# Editing a nanobody against a DUF2249 protein

The starting design is a 124-residue nanobody that sits against helices and neighbouring loops of a DUF2249 domain-containing protein from Pseudomonadota. Every structure and binding change described here is a computational prediction, not a laboratory observation.

Target sequence, possibly one domain of the protein: MKLRRILDVSQLEPCEPLERVLATLPTLQPGEYLQVLHRMEPHLLYPILTRTGYAWKTKSGQTTLIEIYIWRSDDHQAQLAVQTDAA

Starting nanobody: ELQLVESGGGLVQAGGSLTVSCAASGRTLKSYLAGWSRQAPGKERELVAGIFPSGFTFYADSVKGRFTISRDNAKNTLYLQMNSLKPEDTAMYYCAATDASSGWYWDSDDFTYWGQGTQVTVSG

Numbering runs sequentially along each chain, not by an antibody scheme. In the binder's CDR2 loop, F52, F56 and F58 together cover target L18, E19, L22, A23 and I48, while S54 hydrogen-bonds to target E19. The framework gathers around target R51. In CDR3, Y105 rests on target C15 and L18, and W106 lies among target P17, L18, H38, P42 and L45.

Every edit is to the binder, and each variant is compared with the incumbent, the best design so far.

## Y105W

Problem: Suppose Y105W is introduced. What happens to binding?

Solution: Probably little changes. The tyrosine touches target C15 and L18, whereas the larger tryptophan meets P17, L18, P42 and L44. Trading one nonpolar patch for another appears to bring no net benefit, so the starting design stays.

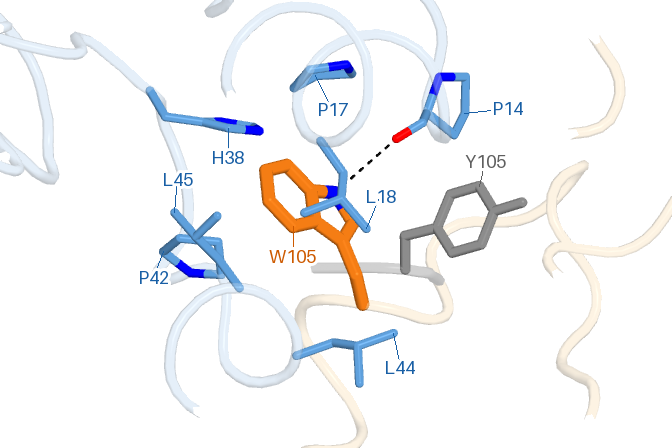
Y105W near target P17, L18, P42 and L44, with the old side chain gray, the new one orange and target residues blue. Here and below, any dashes link polar atoms that lie close in one sampled model; the text follows the consensus of the predictions, so the two can differ.

## L33N+D109Y

Problem: Can L33N+D109Y out-bind the incumbent?

Solution: No, it is predicted to fall far short. Beforehand, L33 in CDR1 grazes target L18 and L44, and D109 in CDR3 rests on target H43. The variant cannot be placed reliably, so its contacts offer no explanation. Polar asparagine may suit those leucines poorly, but either edit could be responsible.

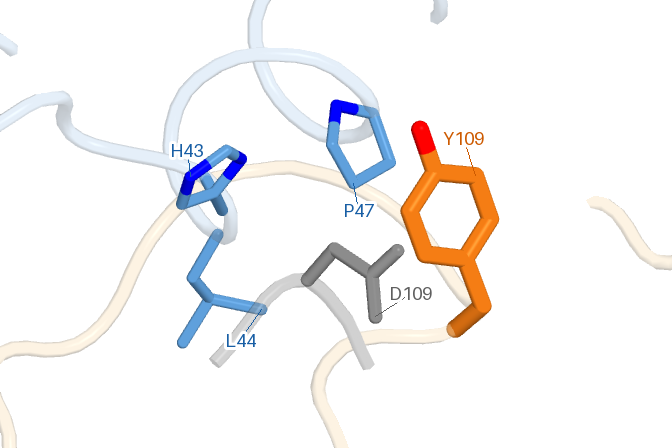
D109Y laid onto the earlier design's pose, beside target H43, L44 and P47.

## W106Y+D107I

Problem: Would W106Y+D107I be preferred over the incumbent for engaging the target?

Solution: Yes, it is predicted to bind better, and both edits carry forward. Y106 leaves the tryptophan's site for target M40 and E41, while the backbone hydrogen bond to target H43 passes to binder Y105, which also gains target L44. Position 107 loses its charge and its contact with target M40, and now just brushes H43. The loop may fit better overall, though neither edit can be credited alone.

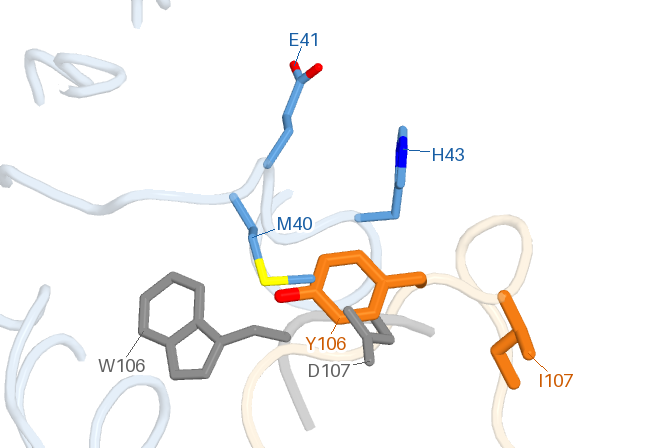
W106Y+D107I near target M40, E41 and H43, with the old binder laid onto the new pose.

## F56N+W104G

Problem: Does F56N+W104G help or hurt?

Solution: It hurts predicted binding badly and leaves no trustworthy pose. F56 normally covers target E19, L22 and A23, a helical surface that small, polar asparagine would shield less well. W104 in CDR3 has no steady target contact, but glycine could loosen the loop. Either loss may matter.

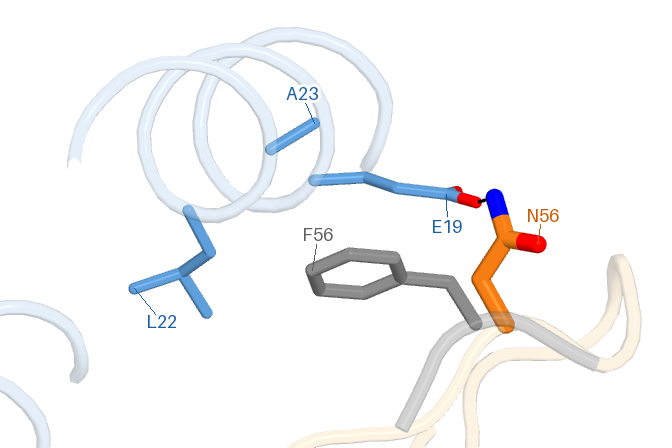
F56N beside target E19, L22 and A23.

## S101R+Y106N+D109P

Problem: Were the binder to carry S101R+Y106N+D109P, how would it fare?

Solution: Likely better than the incumbent, which it replaces. Position 101 shifts its light touch from target C15 to E16. N106 gives up target M40 and E41 and only skims H43 and L44, while P109 meets target P47 as the aspartate does.

Nearby, binder W104 gains target I68 and a hydrogen bond to the M40 backbone. Binder Y105 gains a hydrogen bond to target H38 but releases L18, H43 and L44. Proline may help by restricting CDR3's shape, although the three effects cannot be separated here.

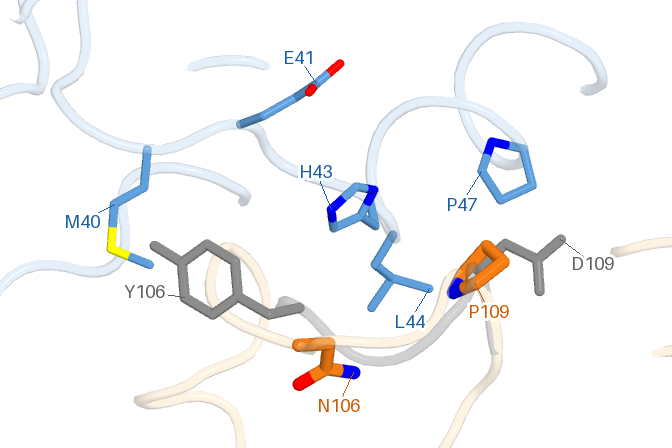
Y106N+D109P with target M40, E41, H43, L44 and P47.

## A100L

Problem: Is A100L likely to strengthen binding?

Solution: Yes, that is the prediction, and the edit is kept. Alanine at this CDR3 position scarcely reaches target E16, whereas leucine settles against target C15, a good nonpolar partner. Binder W104 withdraws from target P17, L18 and V21, while binder Y105 gains target L18, P42 and a hydrogen bond to the P14 backbone. The benefit may come from both the direct contact and this rearrangement.

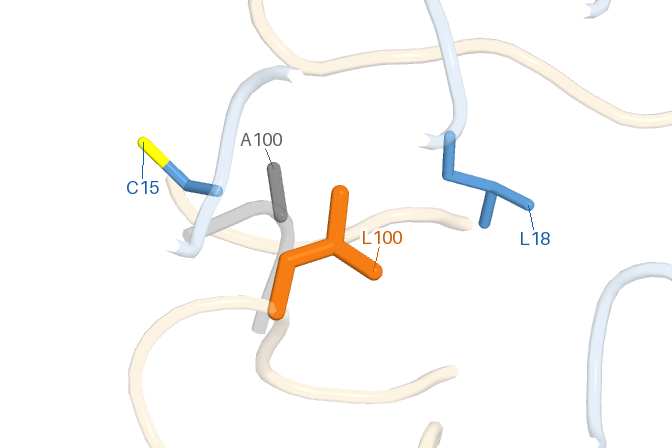
A100L beside target C15 and L18.

## P109D

Problem: Suppose P109D is introduced. What happens to binding?

Solution: Probably very little, and proline stays. Both residues lie against target H43 and P47. Binder S108 adds a backbone hydrogen bond to target L44, which binder F111 now also contacts, without evident benefit. Proline's rigidity therefore seems dispensable in this setting.

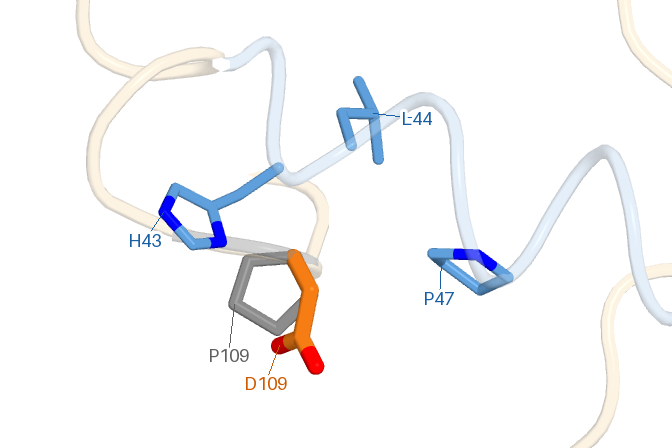
P109D beside target H43, L44 and P47.

## L100A+N106W+P109D

Problem: Can L100A+N106W+P109D out-bind the incumbent?

Solution: No, its computed binding is much weaker. A100 only grazes target C15, W106 loses the incumbent asparagine's contact with target M40 and finds no steady replacement, and D109 loosens from target H43 and P47. Binder Y105 also loses target P42 and the backbone bonds to H43 and L44 that it makes in the incumbent. Removing the helpful leucine plausibly contributes to this broad retreat.

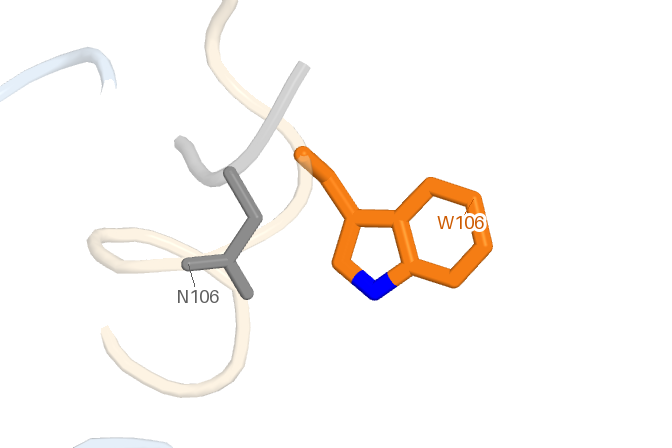
N106W with the old binder laid onto the new pose and no target residue close enough to draw.

## L33F+D110I

Problem: Would L33F+D110I be preferred over the incumbent?

Solution: No, the incumbent is predicted to bind better. Both original residues touch the target only lightly. F33 now presses on target I48, and I110 in CDR3 on target L44, P47 and I48. But the pose shifts: binder W104 moves onto target P17 and P42, and binder Y105 loses target P14, L18 and P42. The added hydrophobic contact seems to cost more elsewhere than it earns.

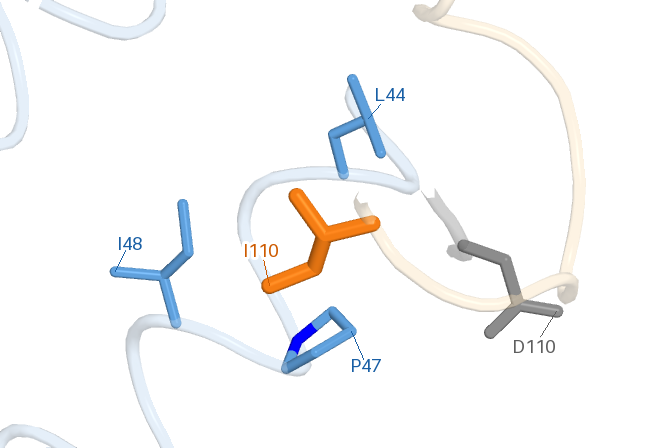
D110I beside target L44, P47 and I48.

## L33I+L100R

Problem: Does L33I+L100R help or hurt?

Solution: It hurts, with a large predicted loss. I33 still brushes target L18 but no longer L44. R100 keeps target C15, though it brings a charge to a nonpolar contact. Binder W104 returns to target P17, L18 and V21, and binder Y105 loses target P14, L18 and P42. This reverses the rearrangement seen with A100L and may explain the drop.

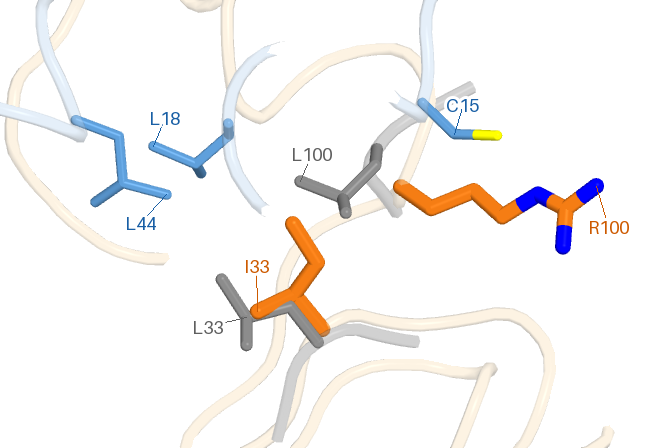
L33I+L100R with target C15, L18 and L44.

## N106W

Problem: Were the binder to carry N106W alone, how would it fare?

Solution: Likely on par with the incumbent, so asparagine stays. It touches only target M40, while tryptophan adds P14, H38 and P42. The contacts do not explain why the wider coverage earns nothing. The tie does suggest that tryptophan alone is not what weakens L100A+N106W+P109D in the predictions.

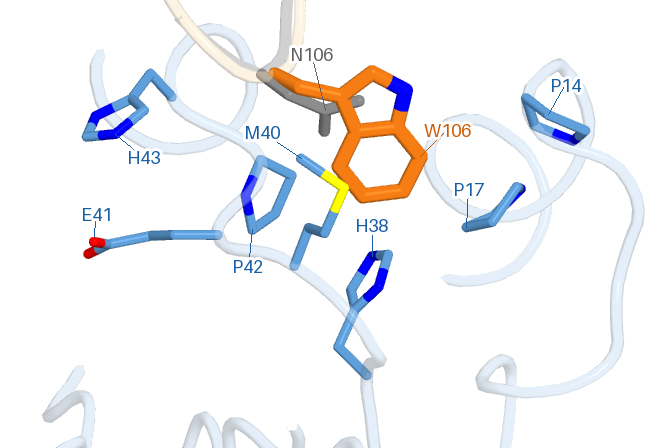
N106W among target residues including P14, H38, M40 and P42.

## F52H+D110Y+F111P

Problem: Is F52H+D110Y+F111P likely to strengthen binding?

Solution: No, it probably weakens it greatly, and no dependable pose emerges. In the incumbent, F52 covers target L18, E19 and L22, while binder D110 and F111 skim target L44. More polar histidine may suit the leucines poorly, and tyrosine or proline could distort CDR3, but the cause is unresolved.

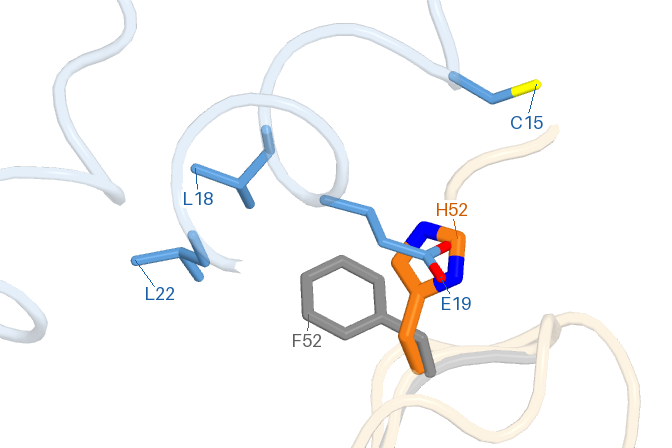
F52H laid onto the earlier design's pose, near target C15, L18, E19 and L22.

## F52R+Y59L+N106T

Problem: Suppose F52R+Y59L+N106T is introduced. What happens to binding?

Solution: It probably weakens sharply, with no reliable pose to inspect. Arginine could in principle pair with target E19, but it replaces a ring that also covers L18 and L22. That is a plausible cost, though the variant also alters binder Y59, which grazes target T52, and binder N106, which rests on target M40.

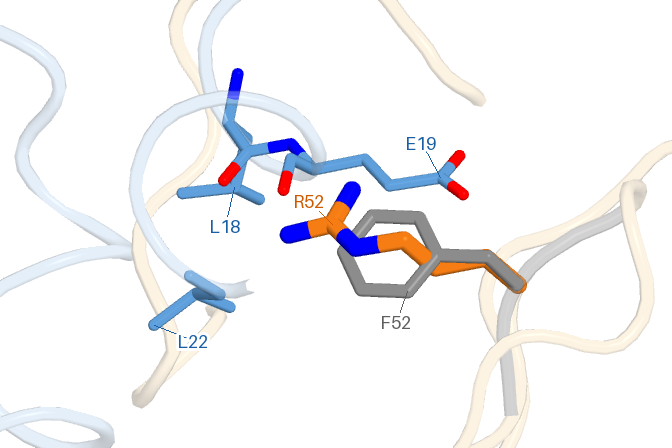
F52R laid onto the earlier design's pose, near target L18, E19 and L22.

## L100W

Problem: Can L100W out-bind the incumbent?

Solution: No, it is expected to fall far short. Tryptophan keeps leucine's contact with target C15 and adds E16. However, binder W104 again moves onto target P17, L18 and V21, and binder Y105 loses target L18, P42 and its backbone bond to H43. As a single edit, this suggests that too much bulk at 100 unseats the rest of the loop.

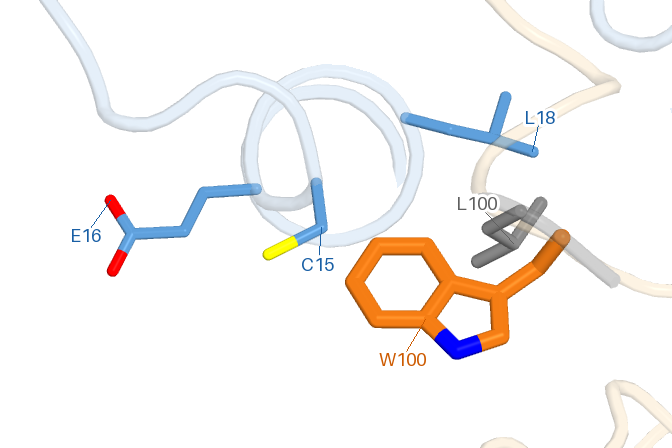
L100W beside target C15, E16 and L18.

## Y105V+N106Y

Problem: Would Y105V+N106Y be preferred over the incumbent?

Solution: Yes, its modelled binding is better, and it becomes the incumbent. V105 gives up target P14 and L18 but keeps the packing against P42 and L44 and the backbone bonds to H43 and L44, which need no aromatic ring.

Y106 takes over the hydrogen bond to the target P14 backbone and spreads from M40 across P14, H38, E41 and P42. Binder S108 gains a backbone bond to target L44. Compact valine may make room for the neighbouring tyrosine, but these edits are tested here only as a pair.

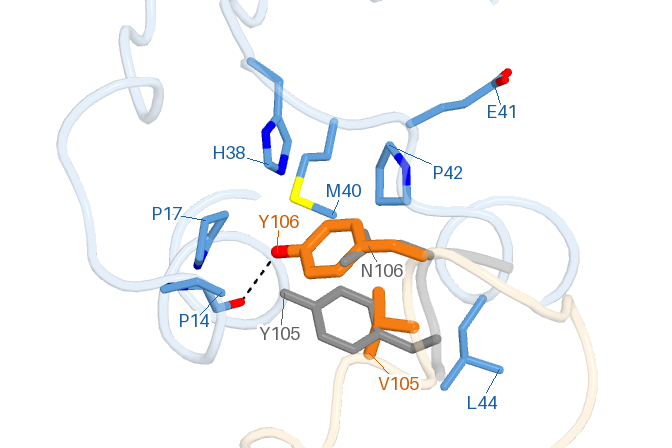
Y105V+N106Y among target residues including P14, H38, M40, E41, P42 and L44.

## L33F+P109A

Problem: Does L33F+P109A help or hurt?

Solution: It is predicted to hurt severely, and the binder's placement becomes uncertain. Phenylalanine may crowd the spot where L33 brushes target L18 and L44, while alanine offers less surface than proline to target H43 and P47. Without new contacts to compare, both ideas remain guesses.

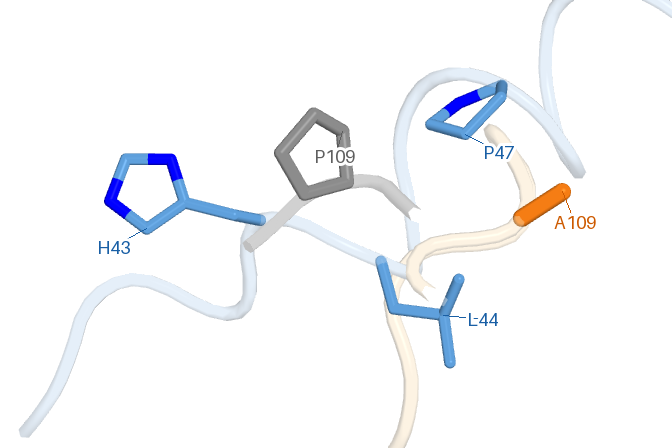
P109A laid onto the earlier design's pose, beside target H43, L44 and P47.

## S54T+L100W+V105A

Problem: Were the binder to carry S54T+L100W+V105A, how would it fare?

Solution: Likely far worse than the incumbent. T54 keeps the hydrogen bond to target E19 and adds packing there. W100 retains target C15, adding a bond to its backbone and contact with L18. A105 keeps its backbone bonds but loses target P42. Binder Y106 gains a bond to target H38 but loses E41, and binder S108 loses its bond to target L44. Given its result alone, L100W is the leading suspect.

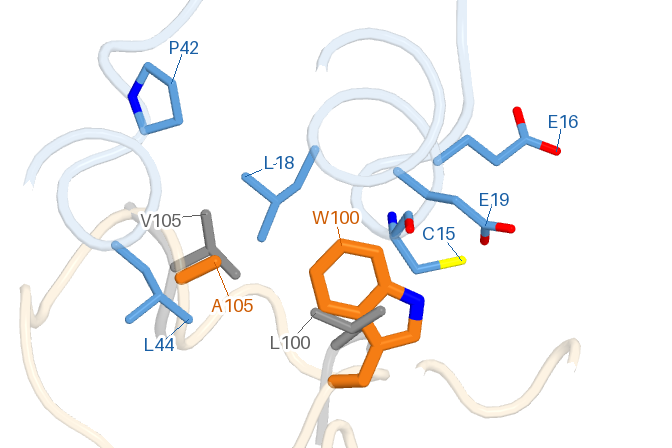
L100W+V105A with target C15, E16, L18, E19, P42 and L44.

## The final design

The best design is the Y105V+N106Y variant, which differs from the start by A100L+S101R+Y105V+W106Y+D107I+D109P, all in CDR3. It is predicted to bind far better than the starting nanobody, with a confidently modelled interface.

Final sequence: ELQLVESGGGLVQAGGSLTVSCAASGRTLKSYLAGWSRQAPGKERELVAGIFPSGFTFYADSVKGRFTISRDNAKNTLYLQMNSLKPEDTAMYYCAATDLRSGWVYISPDFTYWGQGTQVTVSG

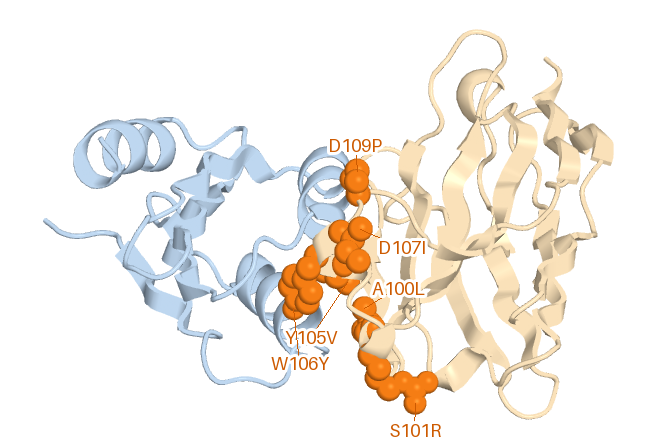
The whole final complex, with the target pale blue, the binder pale orange and side chains that differ from the start as orange spheres.

## What this target wants

The predictions favor keeping the binder's aromatic F52, F56 and F58 over target L18, L22 and I48, with binder S54 bonded to target E19. Framework E46, L47, A60 and D61 hold target R51 through a salt bridge, packing and a backbone bond, though no variant tests them.

In CDR3, they favor a medium-sized nonpolar leucine at 100 against target C15. They also favor compact valine at 105, its backbone bonded to target H43 and L44, paired with tyrosine at 106, which covers target H38, M40, E41 and P42 and bonds to P14. Binder position 109 accepts proline or aspartate in the one direct comparison.

They argue most clearly against tryptophan at 100. Arginine there, polar replacements for binder F52 or F56, and changes to binder L33 or D110 also look risky, although each appears only alongside other edits. Extra contact alone is a poor guide, since a larger side chain can touch more of the target while displacing its own neighbours.